The target is a bacterial YdhG-like domain-containing protein.

Target sequence: MKSPKFNSVEEYLASLDPTKERTLRSVIDLILTQFPELESKMSWNVPNIHRNGKYVVGVCAYKHHLTFSPWSFRVIENFKVRLGKFVLFKNCFQIPVDWEIDEELVKDLVRARLAELD

Starting nanobody, numbered sequentially along the chain: QVQLVESGGGLVQAGGSLRLSCAASGFTFDDNVMHWYRQAPGKEREWVAAIDSIDGRTHYADSVKGRFTISRDNAKNTVYLQMNSLKPEDTAVYYCNVDILVGGFAIKDYWGQGTQVTVSA

The two are predicted to dock like this:
């Protein structure tokens, strides 16, 4: 049938296999710790991080990979050299399910998206 | 409806070459990622190569780097896998897969039925 509906970020993460859960939780926790003005919520049945309703980051899990979106075509374009090892869409990129998180990259992506919103 | 049809498989001697094609229909090529996977008998399906929608950047599994080349022709909605210097361990069913961005950053994936590649010693 259709994918189950999740009522919270915690419910979504708990539905994933342990490797995907650990990776996505680590990405979300890094962002919320480093940018305490941001909040997480479910939108389109996947986790999103926002500032006062303005979307900053979206993440989700698929069978073979995870996806990270800074909600911006321009941020992806400006980072395409630094994202050289990732498969790109115009507004997101795919990361391994067991990604060893590049914390500086994640923080810089968030900073770039926040700069667009300011 | 999205359809993926692989072709170009066959029997080839070690050291030989084959070119696989994946004809795609039912979507635009503008914002998607095309993959090749393969599955040998009794083994799990493994990723081989990808080509993304940003500048057509390509990515390869270590086992095929330097021997295989993925490319796409957006006018024909077709993805190719040029396989050179083939080895018996490349023997597998090769699957075309597409990940399509369908809204926001939501992705749907689709699979072809596969084409057999057999590399004889």
């Amino acid at each position: 049938m259709k994918s189950p509906k999740f009522n919270s970020v915690e419910e979504y993460l708990a539905s994933l296999d342990p490797t995907k859960e650990r990776t996505l939780r680590s990405v979300i926790d890094l962002i919320l710790t480093q940018f305490p003005e941001l909040e997480s919520k479910m939108s389109w049945n996947v986790p999103n991080i926002h500032r006062n309703g303005k979307y900053v980051v979206g993440v989700c899990a698929y069978k073979h990979h995870l996806t990270f979106s800074p909600w911006s075509f321009r941020v992806i374009e400006n980072f395409k050299v630094r994202l050289g090892k990732f498969v790109l869409f115009k507004n997101c990129f795919q990361i391994p399910v067991d990604w060893e998180i590049d914390e500086e990259l994640v923080k810089d992506l968030v900073r770039a998206r926040l700069a667009e919103l300011d | 409806q999205v359809q993926l049809v692989e072709s170009g498989g066959g029997l080839v001697q070690a050291g030989g070459s084959l070119r696989l094609s994946c004809a795609a229909s039912g979507f635009t090529f503008d914002d998607n990622v095309m993959h090749w996977y393969r599955q040998a008998p009794g083994k799990e399906r493994e990723w081989v190569a990808a080509i993304d929608s940003i500048d057509g950047r390509t990515h390869y599994a270590d086992s095929v780097k330097g021997r295989f080349t993925i490319s796409r022709d957006n006018a024909k909605n077709t993805v190719y896998l040029q396989m050179n210097s083939l080895k018996p361990e490349d023997t597998a069913v090769y699957y075309c897969n597409v990940d399509i961005l369908v809204g926001g950053f939501a992705i749907k994936d689709y699979w072809g039925q596969g084409t057999q590649v057999t590399v004889s010693a």

All structures and binding outcomes here come from prediction, not measurement.

Design 1 makes the nanobody substitutions V33→I, D52→E, D55→T and D99→E. On the target, V33 touches V87 and F89, D52 contacts V87 and the L88 backbone, D55 forms a salt bridge with K80, and D99 hydrogen-bonds to H65 and Q94. The variant's predicted grip loosens, so the starting design stays. No reliable pose emerges, and the loss cannot be assigned to one substitution.

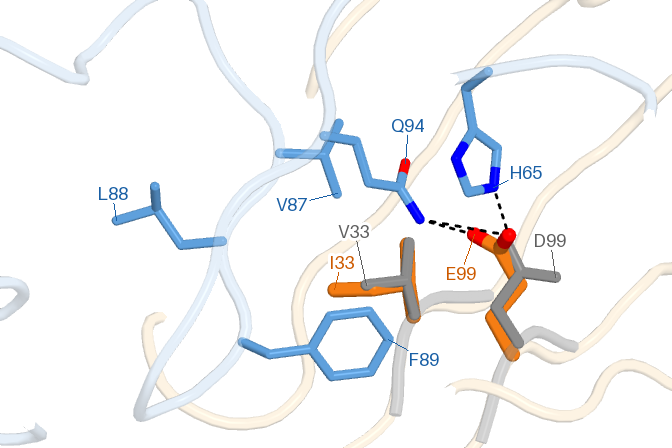
D99→E and V33→I near target H65, V87, F89 and Q94, with old side chains gray, new ones orange and target residues blue. Only one of the repeated predictions is pictured each time, with dashes for its possible hydrogen bonds; the text goes by what most predictions agree on, which may be fewer bonds.

Design 2 makes G104→P in CDR3, where the glycine backbone hydrogen-bonds to target N91. The consequence is weaker predicted binding, and the substitution is dropped. The binder's placement is uncertain, but proline may restrict the backbone in a way this version of the loop cannot accommodate.

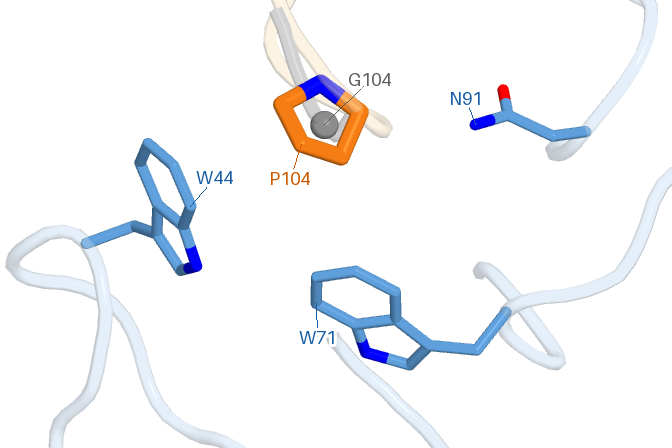
G104→P near target W44, W71 and N91.

Design 3 combines D99→E, F105→I and A106→H in CDR3. D99 bonds to target H65 and Q94, F105 fills a target pocket that includes V46, G58, C60 and W71, and A106 grazes target Y62. Together the substitutions boost predicted binding, giving the best design so far. E99 keeps the Q94 bond, I105 sits against V46, G58 and W71, and H106 rests on target W44 and hydrogen-bonds to its backbone. This new anchor may outweigh the packing lost elsewhere, though its contribution is not isolated.

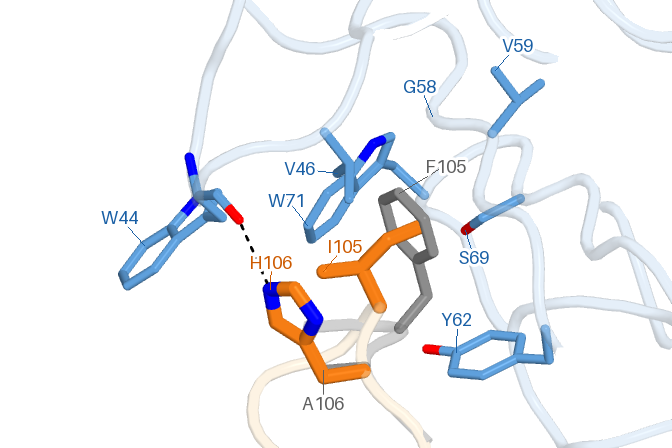
F105→I and A106→H near target W44, V46, Y62 and W71.

Design 4 makes G104→P in this altered loop, again replacing a glycine whose backbone bonds to target N91. The complex is predicted to form more readily, and the proline is kept. It retains that bond and lays its ring against target W44 and W71. Given design 2, its value apparently depends on the surrounding CDR3 residues.

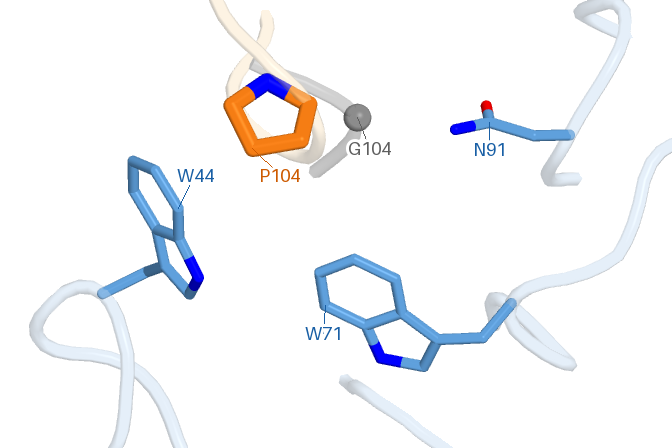
G104→P beside target W44, W71 and N91.

Design 5 makes S53→D, I54→L and R57→L in CDR2 and I107→V in CDR3. S53 has no lasting contact, I54 touches target L88, R57 hydrogen-bonds to the target backbone at K80, L83 and G84, and I107 contacts target Y62 and F89. The computed verdict is strongly destabilizing, and the set is dropped. There is no dependable pose to interpret, although leucine cannot supply arginine's side-chain hydrogen bonds.

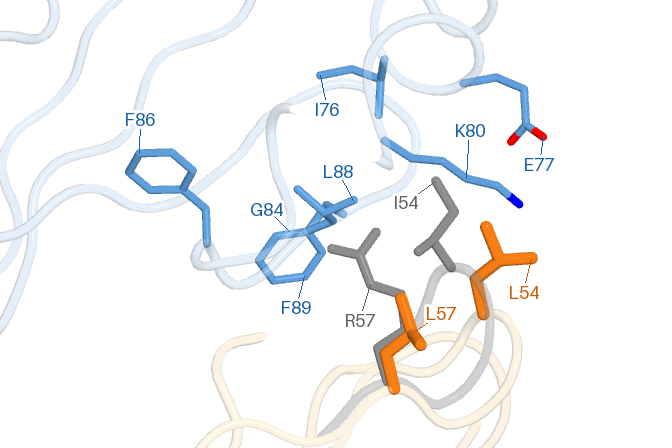
R57→L and I54→L, with the variant laid onto the earlier pose, near target K80, G84 and L88.

Design 6 concerns L101→M, at a CDR3 leucine that only brushes target F89 and N91. It helps predicted binding and is carried forward. M101 settles against F89, probably because its longer, unbranched side chain reaches the aromatic ring more easily.

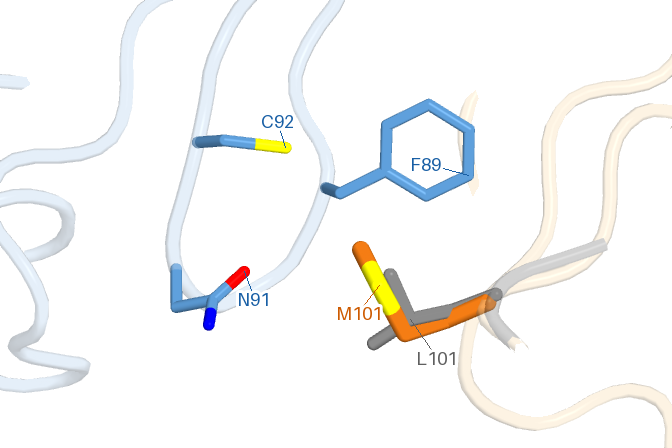
L101→M near target F89, N91 and C92.

Design 7 makes I105→A, where the isoleucine touches target W44, G58, S69 and W71. The modelled grip loosens sharply, so I105 stays. Alanine contacts target G58 and V59 and makes backbone hydrogen bonds to Y62 and T67, while binder P104 loses its hold on target W44 and N91. A methyl group probably underfills the pocket, letting the loop shift.

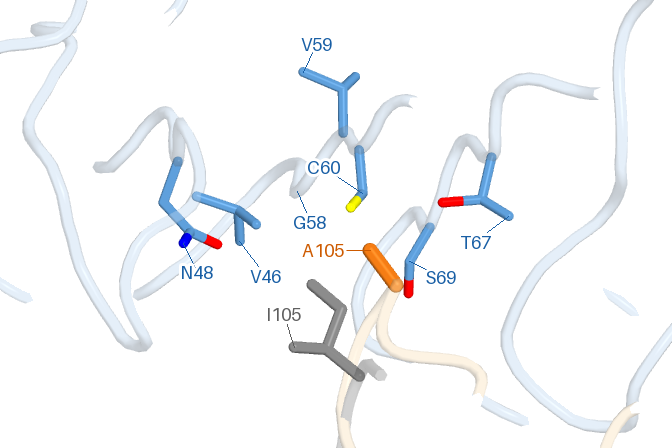
I105→A near target G58, V59, T67 and S69.

Design 8 makes R57→S. The arginine bonds to the target backbone at K80, L83 and G84 and lies against G84 and L88. The consequence is much weaker predicted binding, and R57 stays. Serine makes no lasting contact, and binder D52 and D55 lose their links to target L88 and K80. It is probably too short to reach the backbone carbonyls.

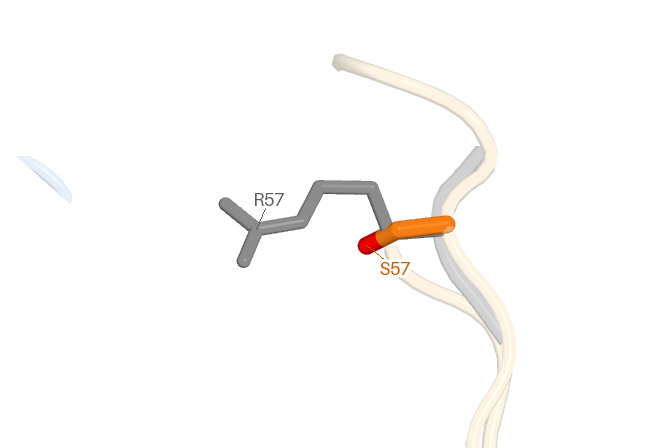
R57→S, with the old binder laid onto the new pose and no target residue near enough to draw.

Design 9 combines M101→L, I105→F and H106→S. M101 touches target F89, I105 occupies the pocket by target W71, and H106 contacts target W44 and V46. These changes greatly reduce predicted binding and are discarded. The complex cannot be modelled with confidence, so contacts offer no explanation.

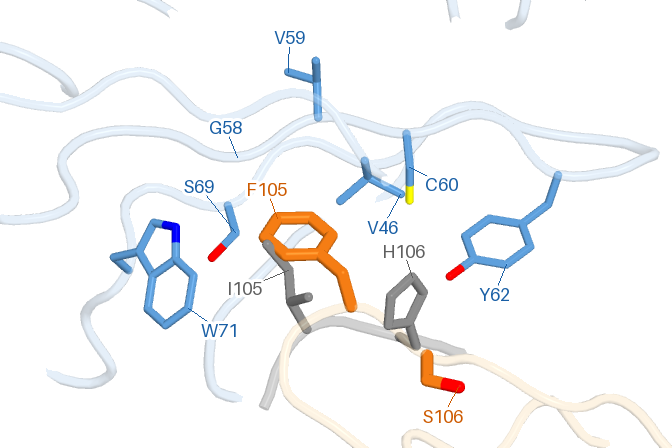
I105→F and H106→S near target V46, G58, Y62 and W71.

Design 10 makes R57→G, at the arginine that bonds to the backbone of target K80, L83 and G84. The complex is predicted to form far less readily, and R57 again stays. Glycine makes no stable contact. The neighbouring contacts survive this time, which suggests that the arginine's own interactions matter.

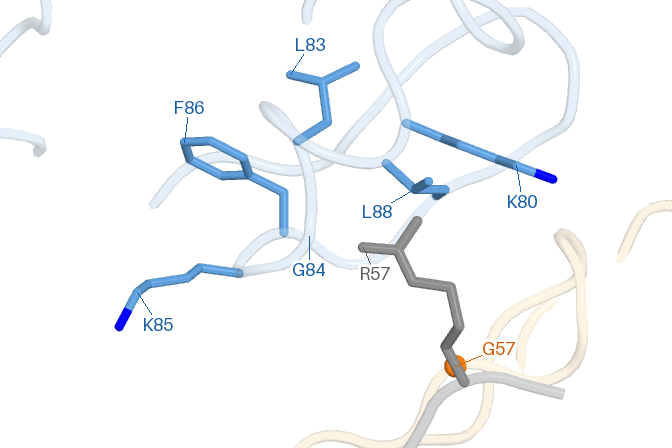
R57→G near target K80, L83, G84 and L88.

Design 11 makes R57→S, M101→L, P104→G and I105→F. On the target, R57 holds the backbone around G84, M101 touches F89, and P104 and I105 both meet W44 and W71. The predicted effect is strongly destabilizing, and none is kept. The binder docks differently, with S57 out of contact, L101 against W44 and W71, and F105 in the pocket. Design 8 suggests that losing the arginine could be enough to explain this.

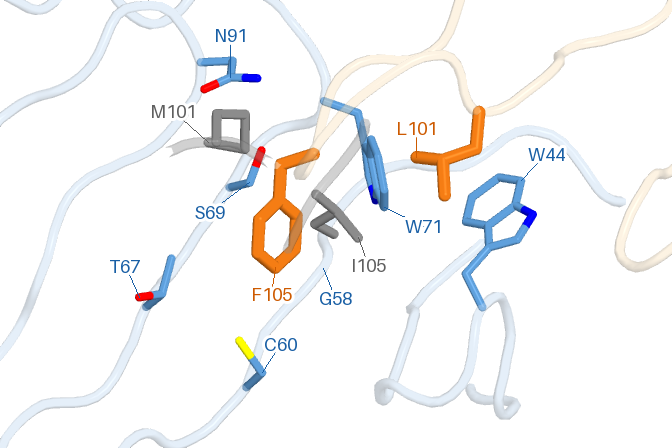
I105→F and M101→L near target W44, C60, W71 and N91.

Design 12 concerns I105→V, at the isoleucine touching target W44, G58, S69 and W71. It hurts predicted binding and is dropped. Valine keeps both tryptophans but loses G58 and S69, and binder D52 loses its bond to target L88. The penalty is smaller than with alanine, consistent with valine filling more of the pocket.

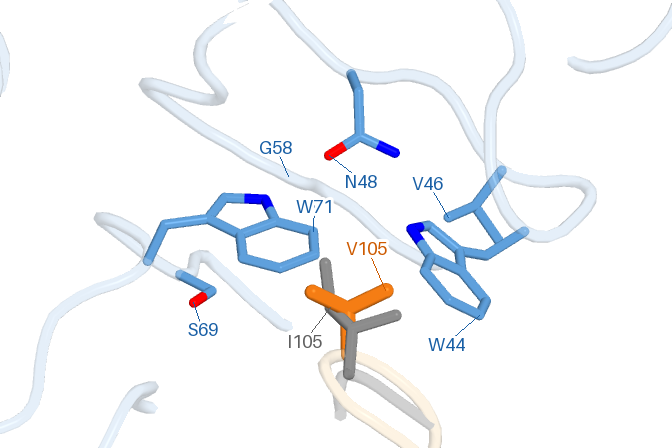
I105→V near target W44, G58, S69 and W71.

Design 13 makes D31→N, N32→Y and M34→R in CDR1 and D52→S in CDR2. D31 contacts target F89 and K90, N32 grazes F89, M34 has no lasting contact, and D52 bonds to the target L88 backbone. The predicted grip tightens, making this the best design so far. N31 adds a hydrogen bond to target N91, which binder M101 now also touches. S52 keeps the L88 bond, Y32 and R34 have little or no contact, and binder R57 lets go of target G84. The N91 contacts may explain the gain, but no substitution is tested alone.

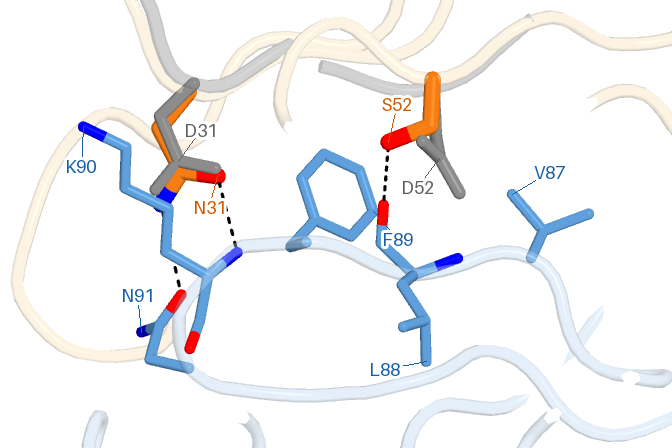
D31→N and D52→S near target L88, F89, K90 and N91.

Design 14 makes H35→Q in CDR1, where the histidine scarcely reaches target Q94. The consequence is stronger predicted binding, and Q35 is kept. It hydrogen-bonds to Q94, and binder A50 gains contact with target V87. The flexible amide probably finds a bonding geometry that the ring cannot.

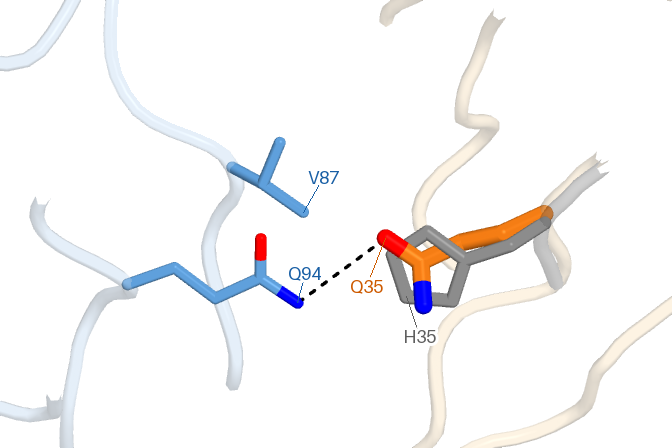
H35→Q near target V87 and Q94.

Design 15 makes V33→P, where the CDR1 valine rests on target V87 and F89. This greatly reduces predicted binding, so V33 stays. Proline touches the same pair, but binder D30 loses its salt bridge to target K90, and binder N31 loses F89 and the K90 backbone. New hydrogen bonds from N31 to K90 and from binder S53 to target L88 do not appear to compensate. Proline probably reshapes CDR1.

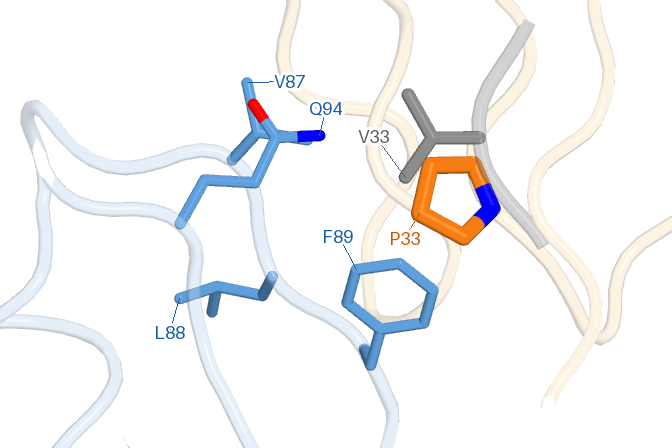
V33→P near target V87, L88 and F89.

Design 16 combines V33→F, H59→Y and I105→F. V33 touches target V87 and F89, H59 lies along target K85 to V87, and I105 fills the pocket by target W71. The complex is expected to form far less readily, and the set is dropped. In an altered pose, F33 meets target F73, Y59 has no lasting contact, and F105 occupies the pocket. The three larger side chains may not fit the earlier arrangement together.

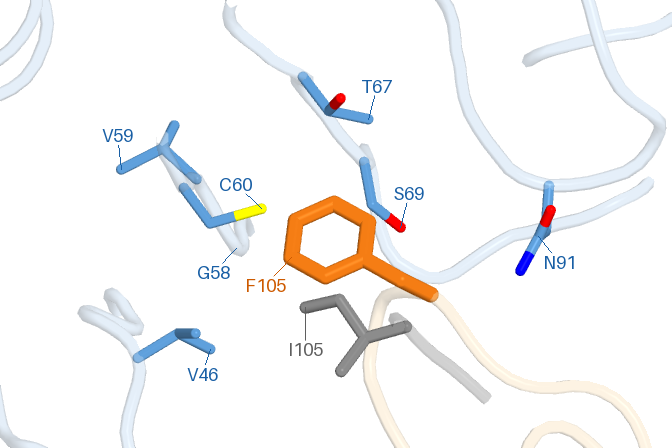
I105→F near target V46, G58, C60 and S69.

Design 17 makes I54→E, where the isoleucine touches target L88, F89 and K90. The computed verdict is roughly neutral, and I54 stays. Glutamate keeps contact with K90 but approaches the like-charged target E77, and binder S52 loses its L88 bond. Attraction to the lysine and a new backbone bond to it from binder D30 may offset these costs.

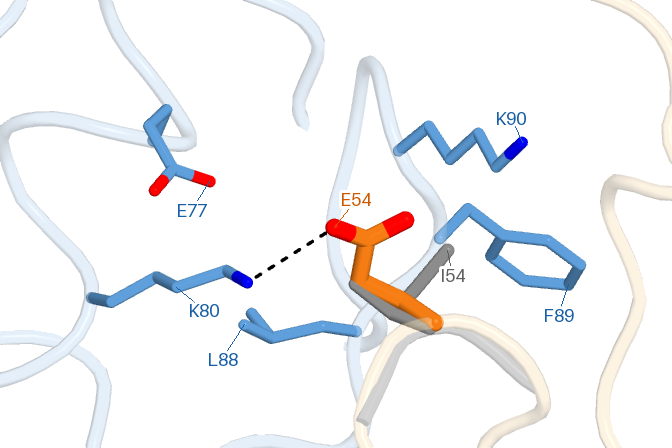
I54→E near target E77, L88, F89 and K90.

Design 18 concerns S52→P, R57→P and H59→W, whose original residues hydrogen-bond to the target backbone at L88, K80 and F86 respectively. The set hurts predicted binding and is discarded. Both prolines only skim the target, while W59 keeps the histidine's contacts and adds target G84 and L88. The lost bonds or a stiffened CDR2 probably outweigh those additions.

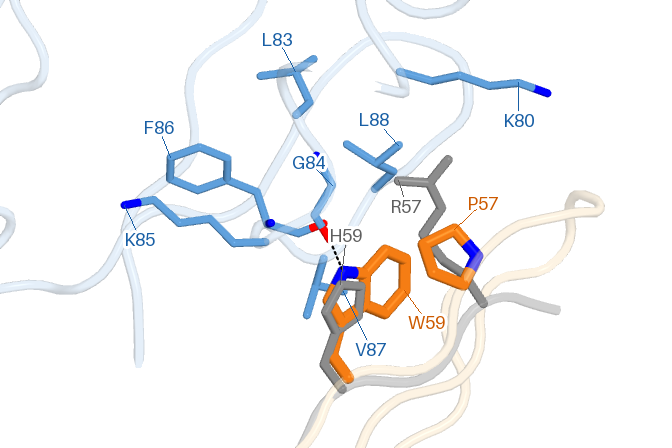
H59→W and R57→P near target K80, G84, F86 and L88.

Design 19 makes H59→R. The histidine lies along target K85, F86 and V87 and bonds to the F86 backbone. The predicted grip neither tightens nor loosens appreciably, so H59 stays. Arginine covers the same residues and bonds to the target G84 and K85 backbone instead, apparently an even trade.

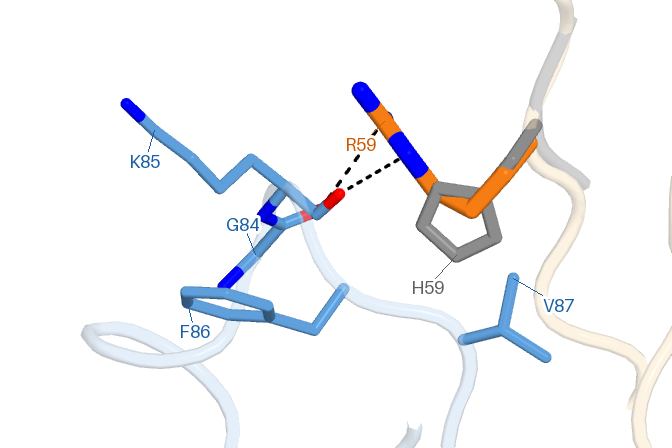
H59→R near target G84, K85, F86 and V87.

The best design overall is design 14, which has a confidently modelled interface and is predicted to bind far better than the start. It carries D31→N, N32→Y, M34→R, H35→Q, D52→S, D99→E, L101→M, G104→P, F105→I and A106→H.

Final sequence: QVQLVESGGGLVQAGGSLRLSCAASGFTFDNYVRQWYRQAPGKEREWVAAISSIDGRTHYADSVKGRFTISRDNAKNTVYLQMNSLKPEDTAVYYCNVEIMVGPIHIKDYWGQGTQVTVSA

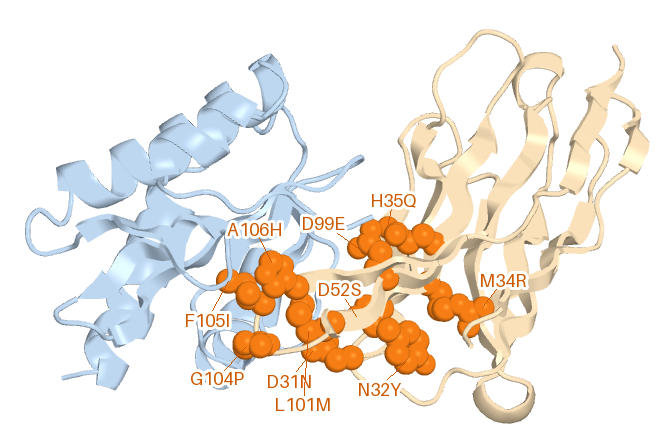
The final complex, with the target pale blue, the binder pale orange and side chains that differ from the start as orange spheres.

Against this target, the predictions favor a CDR3 that fills the pocket around target W44, V46, G58 and W71. Isoleucine suits binder position 105, flanked by H106 against W44 and by P104, which helps only in the loop carrying E99, I105 and H106. They also favor hydrophobic cover for target V87 and F89 from binder V33, M101 and I107, and hydrogen-bond partners for target Q94 at binder 35 and 99. In CDR2 they favor side chains that donate hydrogen bonds to the target backbone, above all a long arginine at 57, with histidine or arginine at 59. Binder position 54 tolerates glutamate as well as isoleucine. They disfavor shortening 57 or 105 and placing proline at 33, and every combination that restores phenylalanine at 105 is predicted to bind much more weakly, although that substitution is never tested alone.